Interviewer: What is the target, and where does the binder sit?

Designer: It is an mRNA interferase from Sporomusaceae. A 94-residue minibinder lies across a site made of helices, strands and loops. All structures and rankings here come from computed predictions, not measurements.

Interviewer: The target sequence is: MFTQYSVYWVNLNPTKGSEMNKVRPCIILSPTEANKHFLTVISAPITNTDLGFVALDQMGALNKTRFCDKVGCLSGVEIKAIKSTIKEYLVD

The starting binder, our first parent sequence, is: DEEEEDIITFKAFKEKFSEKFKKVKEIAKGLDEEAKDFIINILFLIFQIKEEDAENKEAFKKILKEFLEEQREKYSDNPEFKKVIDIFLKILEN

Here is the predicted structure of the unmutated complex.
């Protein structure tokens, strides 16, 4: 079950070729209810946990088969911060 | 043979509907935070629906269209919100 604002290891390698150098942590951005029914999940890579960057310019719809182990979920404070960043990216 | 990328970027979606996105952003500046959250969620839903199988796509489009029409009626006294709904309906049906 892909819960909104959870973090997963995601295989970003081309679908052909099994290089592991592009397995990165990505945050789920799409609503949990949508994730139950769609083939894809909207996510964005986390570029540096110390800096807290979410690479929203790399946000995309990725096939569920690319998602590996769950890393964890964001705290309420982190969720509020990322929602603000998304608003600046999309509606500001 | 190069393998086709199965990662579909939101940037490409934004570019396809760039004029409609520009209008939504302009209207959203004057709306409250709850309305902005709603707008973001609907944009994500439309994007996910467009990436579905043809059969599932039509079923989900119908569900979202009906929901948007209900919201348009519910907030009929907010002309700016109604404009955003109408833009979403055009993106969804395109």
């Amino acid at each position: 079950m892909f819960t909104q604002y959870s973090v997963y290891w995601v295989n970003l390698n081309p679908t052909k070729g099994s290089e592991m150098n592009k397995v990165r942590p990505c945050i789920i951005l799409s609503p949990t209810e949508a994730n139950k029914h769609f083939l894809t999940v909207i996510s964005a890579p986390i570029t540096n946990t110390d800096l807290g960057f979410v690479a929203l310019d790399q946000m995309g719809a990725l096939n569920k088969t690319r998602f590996c182990d769950k890393v964890g979920c964001l705290s309420g404070v982190e969720i509020k911060a990322i929602k603000s960043t998304i608003k600046e990216y999309l509606v500001d | 043979d190069e393998e086709e990328e199965d990662i579909i970027t939101f940037k490409a979606f934004k570019e396809k509907f760039s004029e409609k996105f520009k209008k939504v952003k302009e209207i959203a500046k004057g709306l409250d935070e709850e309305a902005k959250d709603f707008i973001i969620n609907i944009l994500f839903l439309i994007f996910q629906i467009k990436e579905e199988d043809a059969e599932n796509k039509e079923a989900f489009k119908k569900i979202l269209k009906e929901f948007l029409e209900e919201q348009r009626e519910k907030y009929s006294d907010n002309p700016e919100f109604k404009k955003v709904i109408d833009i979403f309906l055009k993106i969804l049906e395109n």

The first round changes the binder's K to L at position 14, D to P at 37 and L to I at 43. What happens?

Designer: K14 grazes target Y89 and L90, D37 forms a salt bridge with target K87, and L43 has no steady contact. The variant ranks better and becomes the parent sequence. L14 packs against target Y89 and L90, and I43 reaches L90. This hydrophobic packing may outweigh the lost salt bridge, though no substitution is isolated.

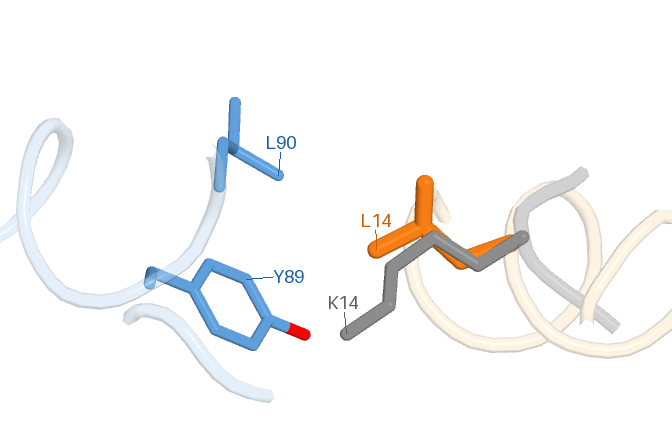
K to L at position 14 beside target Y89 and L90, with the old side chain gray, the new orange and target residues blue. Each close-up shows one of several predicted models, with close polar atoms joined by dashes; the description keeps to bonds found in a majority of the models.

Interviewer: What about F to R at position 47?

Designer: F47 covers target I42, G60 and A61. Arginine ranks far worse, with no reliable placement of the binder. A charge probably suits this nonpolar patch poorly.

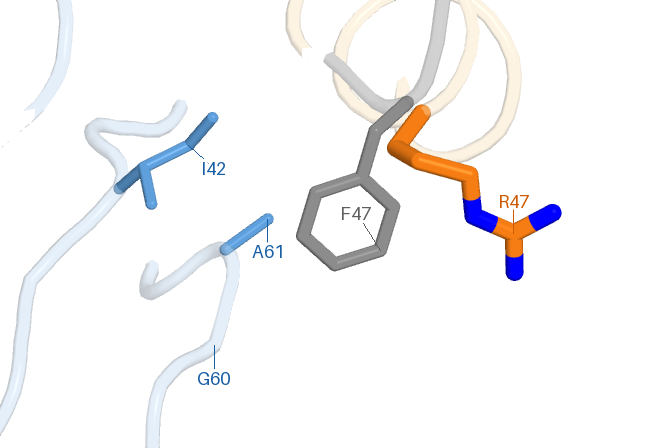
F to R at position 47, with target I42, G60 and A61.

Interviewer: And L to R at position 45 with D to E at 53?

Designer: L45 touches target F38, and D53 target L39. The pair ranks far worse. No dependable complex emerges, so a charge beside target F38 is only a possible cause.

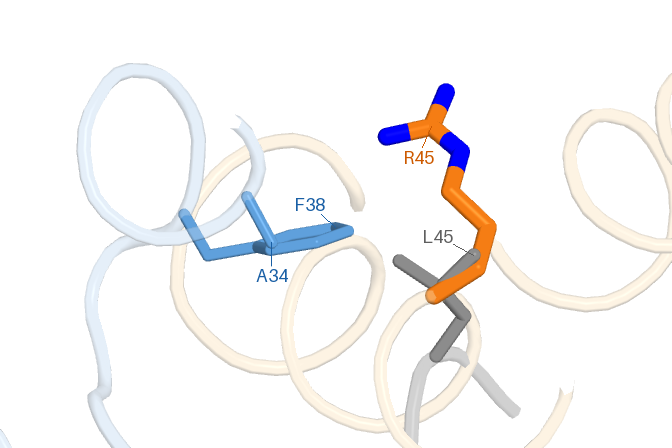
L to R at position 45, with target A34 and F38.

Interviewer: How about D to Q at position 6, E to F at 52 and D to Y at 53?

Designer: D6 hydrogen-bonds to target T15 and pairs with R66. E52 lies against target F38 and L39, bonding to the backbone of L39, which binder D53 also touches. This round ranks worse. Q6 only brushes target P14, F52 keeps just the L39 packing, and Y53 has no steady partner. The lost polar bonds may be responsible.

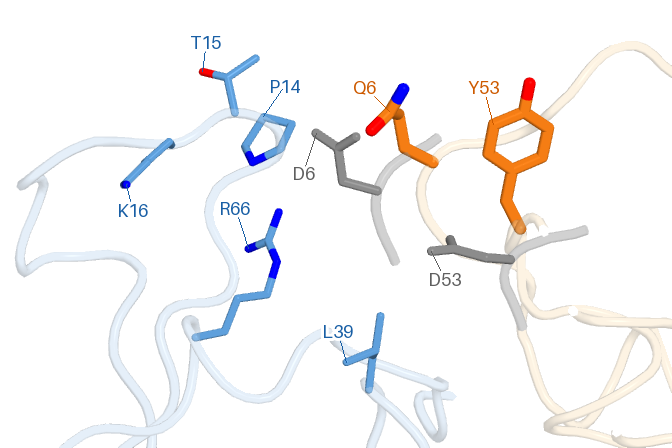
D to Q at position 6 and D to Y at 53, with target P14, T15, L39 and R66.

Interviewer: F to M at position 10, K to R at 25 and F to A at 60?

Designer: F10 contacts target M59, Y89 and L90. K25 bonds to target E88's backbone and touches L90 through D92, while F60 meets target H37 and F38. The combination ranks better and carries forward. R25 hydrogen-bonds to the backbone of target Y89 and L90, M10 retains a backbone bond to target M59, and A60 scarcely reaches target F38. Binder F44 also gains target L29 and L90. Arginine's several hydrogen-bond donors may suit this helix end, but the credit belongs to the group.

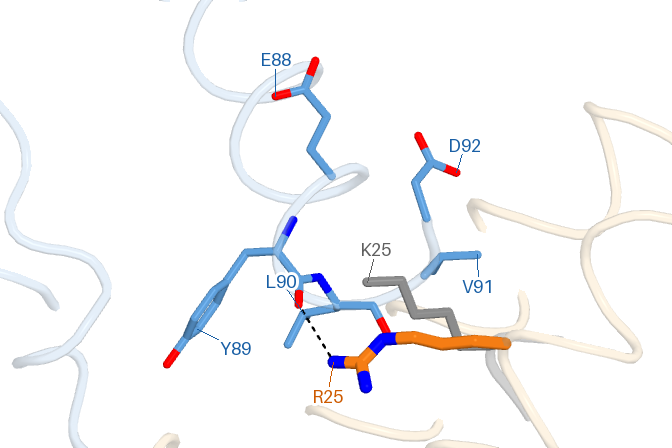
K to R at position 25, with target E88 through D92.

Interviewer: What does Q to M at position 48 do?

Designer: Q48 touches target F38 and I42 and bonds to T40's backbone. Methionine ranks better and joins the parent sequence. It gives up that bond, keeps the packing and adds target S30 and A34. A flexible nonpolar chain apparently fills this pocket better than an amide.

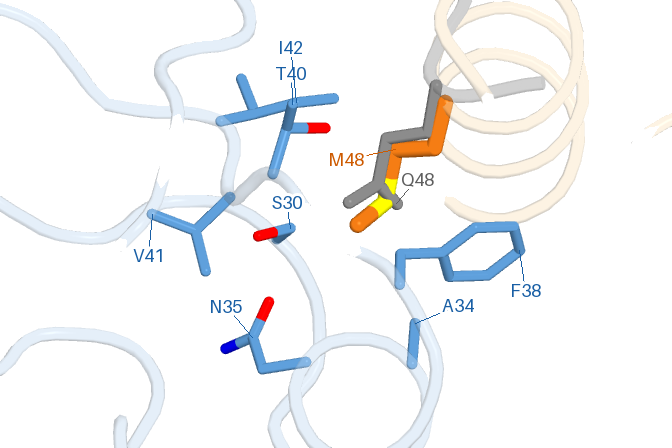
Q to M at position 48, with target S30, A34, F38, T40 and I42.

Interviewer: And D to E at position 6?

Designer: In this parent sequence, D6 only skims target R66. The ranking is about the same, so D stays. E6 makes a salt bridge with R66, without evident benefit.

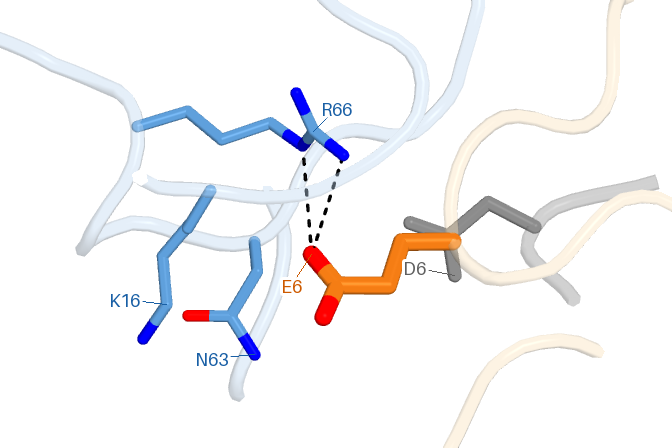
D to E at position 6, with target K16, N63 and R66.

Interviewer: F to I at binder position 38, M to Q at 48 and E to L at 52?

Designer: The binder's F38 has no steady target contact, M48 fills its pocket, and E52 rests on target F38 and L39. The result ranks far worse, with no trustworthy pose. Undoing the methionine gain probably contributes.

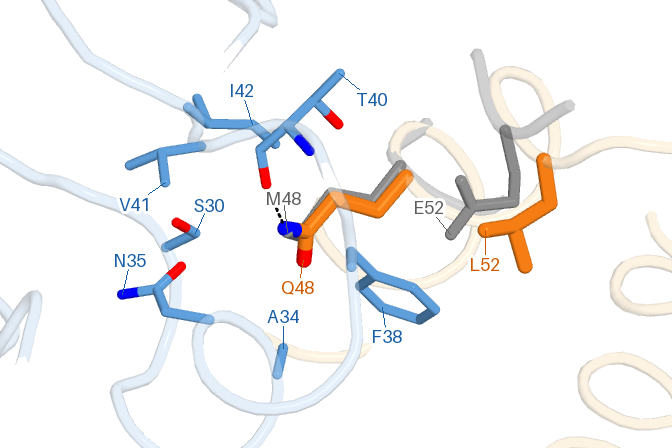
M to Q at position 48 and E to L at 52, with target A34, F38 and I42.

Interviewer: What of E to M at position 5, D to N at 6 and K to Y at 36?

Designer: E5 has no steady partner, D6 skims target R66, and K36 lies against target K87 and V91. Together they rank far worse. M5 gains target L12, P14, L62 and R66, N6 brushes target A61 and L62, and Y36 keeps the old packing. However, binder E33 loses its salt bridge to target K87, and binder I39 leaves target V91. Those losses may outweigh the new loop contacts.

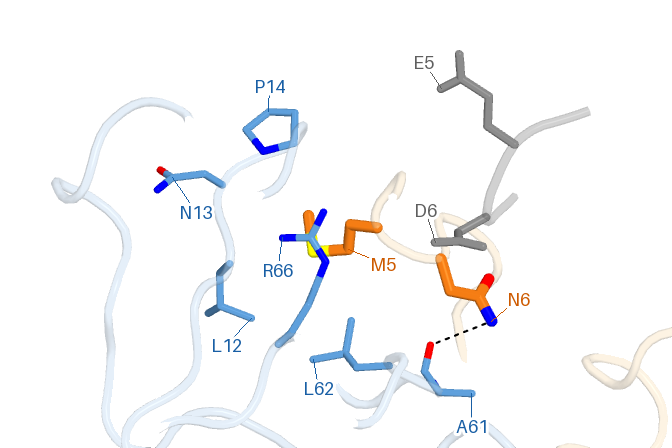
E to M at position 5 and D to N at 6, with target L12, P14, L62 and R66.

Interviewer: R to K at position 25, E to Q at 51 and E to H at 52?

Designer: R25 bonds to the backbone of target Y89 and L90, E51 touches target A61, and E52 target F38 and L39. This variant ranks far worse. K25 still packs but lacks those bonds, Q51 keeps its contact, and H52 loses target L39. Either loss could matter.

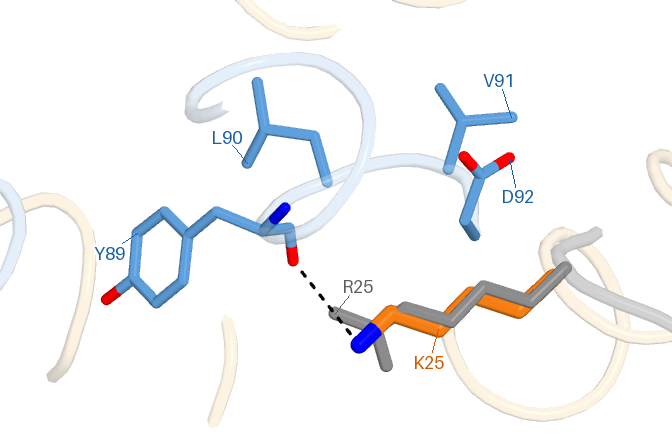
R to K at position 25, with target Y89 through D92.

Interviewer: And E to K at position 5?

Designer: E5 makes no lasting contact. The ranking is essentially unchanged, and E stays. K5 finds no partner either, which probably explains why reversing the charge matters little.

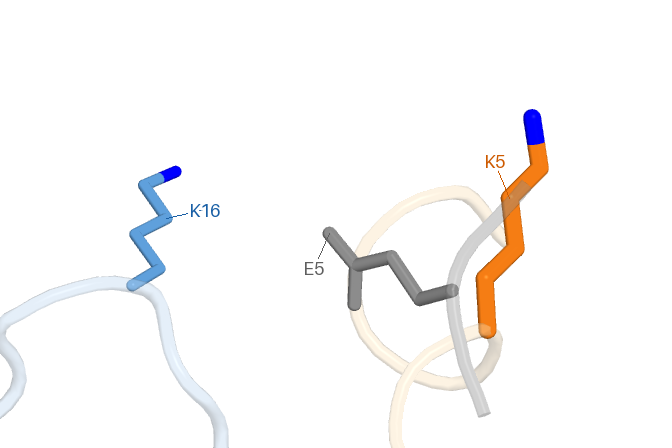
E to K at position 5, with target K16.

Interviewer: K to H at position 36, F to K at 44 and E to Q at 51?

Designer: K36 touches target K87 and V91, and E51 target A61. F44 nestles among target L29, S30, P31, I42, M59 and L90. The round ranks far worse, leaving the binder's placement uncertain. Burying lysine in that largely hydrophobic hollow is the likeliest cause, though it is not isolated.

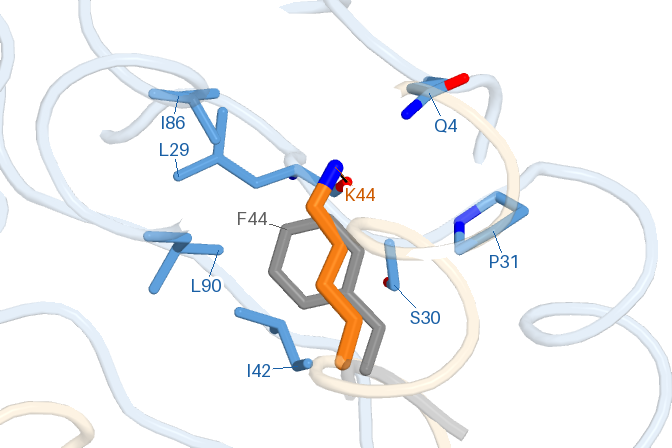
F to K at position 44, with target L29, P31, I42 and L90.

Interviewer: How about E to S at position 33, I to L at 40 and N to I at 41?

Designer: E33 pairs with target K87, I40 sits against target I86, K87 and V91, and N41 grazes target P31. These rank far worse and yield no convincing complex. Removing the charge or altering the branching at position 40 might disturb the fit.

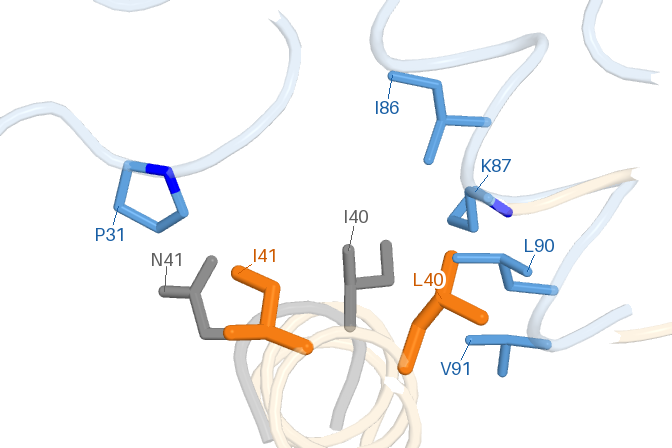
I to L at position 40 and N to I at 41, with target P31, I86, K87 and V91.

Interviewer: E to D at position 4 with E to Q at 51?

Designer: E4 has no steady contact, and E51 touches target A61. The pair ranks better, and both are kept. D4 hydrogen-bonds to target T15, including its backbone, and forms a salt bridge with R66, while Q51 stays on target A61. The shorter acid plausibly anchors the binder's loop, although glutamine may contribute too.

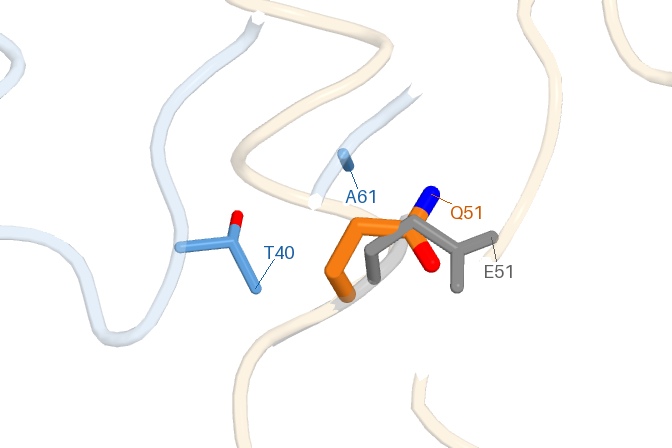
E to Q at position 51, with target T40 and A61.

Interviewer: What about E to D at position 3, M to Q at 48 and I to V at 49?

Designer: E3 lacks a steady partner, M48 occupies its pocket, and I49 touches target F38. This set ranks worse. D3 remains unengaged and V49 keeps its contact. Q48 regains the bond to target T40 but loses S30 and A34, probably a poor trade.

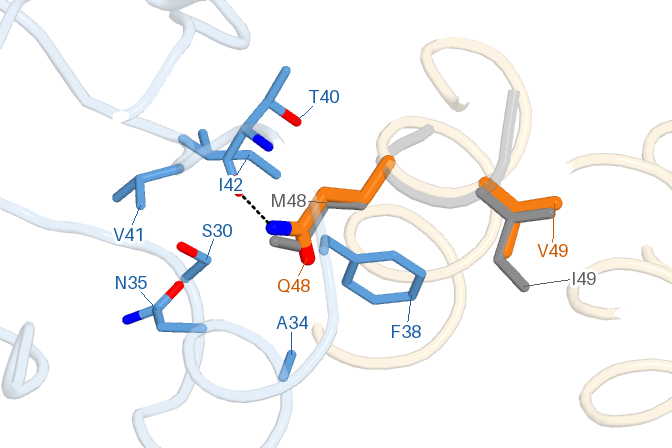
M to Q at position 48 and I to V at 49, with target S30, A34, F38 and T40.

Interviewer: F to L at position 44, M to Q at 48 and Q to S at 51?

Designer: F44 spans target L29, S30, I42, M59 and L90, M48 fills the neighbouring pocket, and Q51 meets target A61. The design ranks worse. L44 retains only target I42, Q48 again loses target S30 and A34, and S51 hardly reaches A61. Thinner packing is the likely explanation.

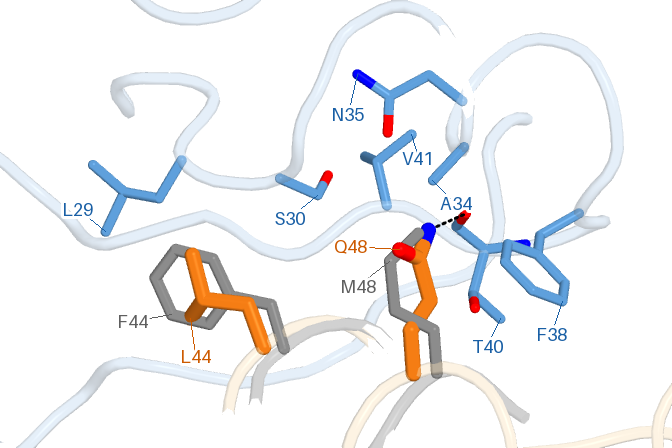
F to L at position 44 and M to Q at 48, with target L29, S30, A34 and F38.

Interviewer: And L to F at position 14, R to W at 25 and F to I at 47?

Designer: L14 packs against target Y89 and L90, R25 bonds to their backbone, and F47 covers target I42, G60 and A61. The trio ranks far worse. F14 loses target Y89, W25 packs without the backbone bonds, and I47 only grazes its patch. Binder I40 and I43 also lose target V91 and L90, respectively. Hydrophobicity without the matching shape seems insufficient.

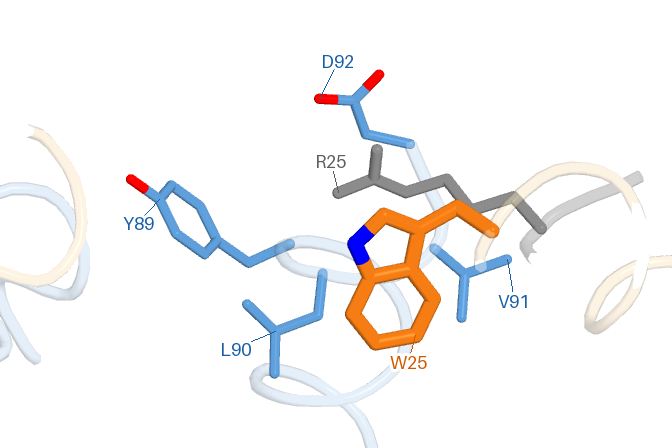
R to W at position 25, with target Y89 through D92.

Interviewer: Which design is best overall?

Designer: The parent sequence from round fourteen, which ranks far better than the start and has a confidently predicted interface. It carries D4, M10, L14, R25, P37, I43, M48, Q51 and A60.

Its sequence is: DEEDEDIITMKAFLEKFSEKFKKVREIAKGLDEEAKPFIINIIFLIFMIKQEDAENKEAAKKILKEFLEEQREKYSDNPEFKKVIDIFLKILEN

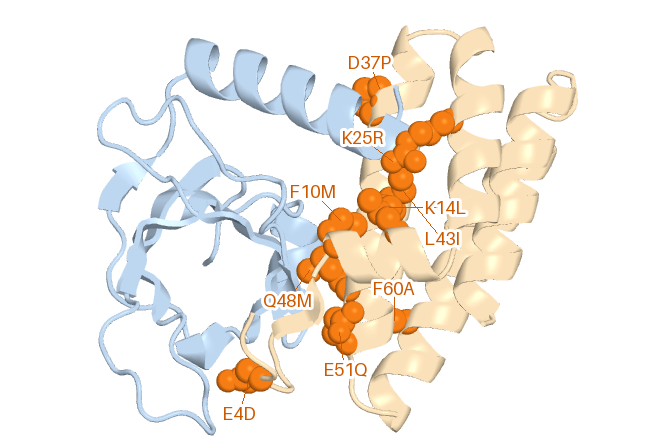
The final complex, with the target pale blue, the binder pale orange and side chains that differ from the start as orange spheres.

Interviewer: What does this target want from a binder?

Designer: The predictions favor a nonpolar helix face around target I42, with phenylalanine at binder positions 44 and 47 and methionine at 48 reaching target S30 and A34. Aliphatic side chains at 14, 39, 40 and 43 cover target Y89 through V91, while binder I8 and M10 pair backbones with target A61 and M59.

At the rim, they favor arginine at 25 for the backbone of target Y89 and L90, aspartate at 4 for target T15 and R66, and glutamates at 33 and 52 for target K87 and L39, respectively. They disfavor positive charges at 44, 45 or 47, smaller replacements for the two rings, and glutamine at 48. Only the preferences at 47 and 48 rest on single substitutions; the rest are inferred from grouped changes and modelled contacts.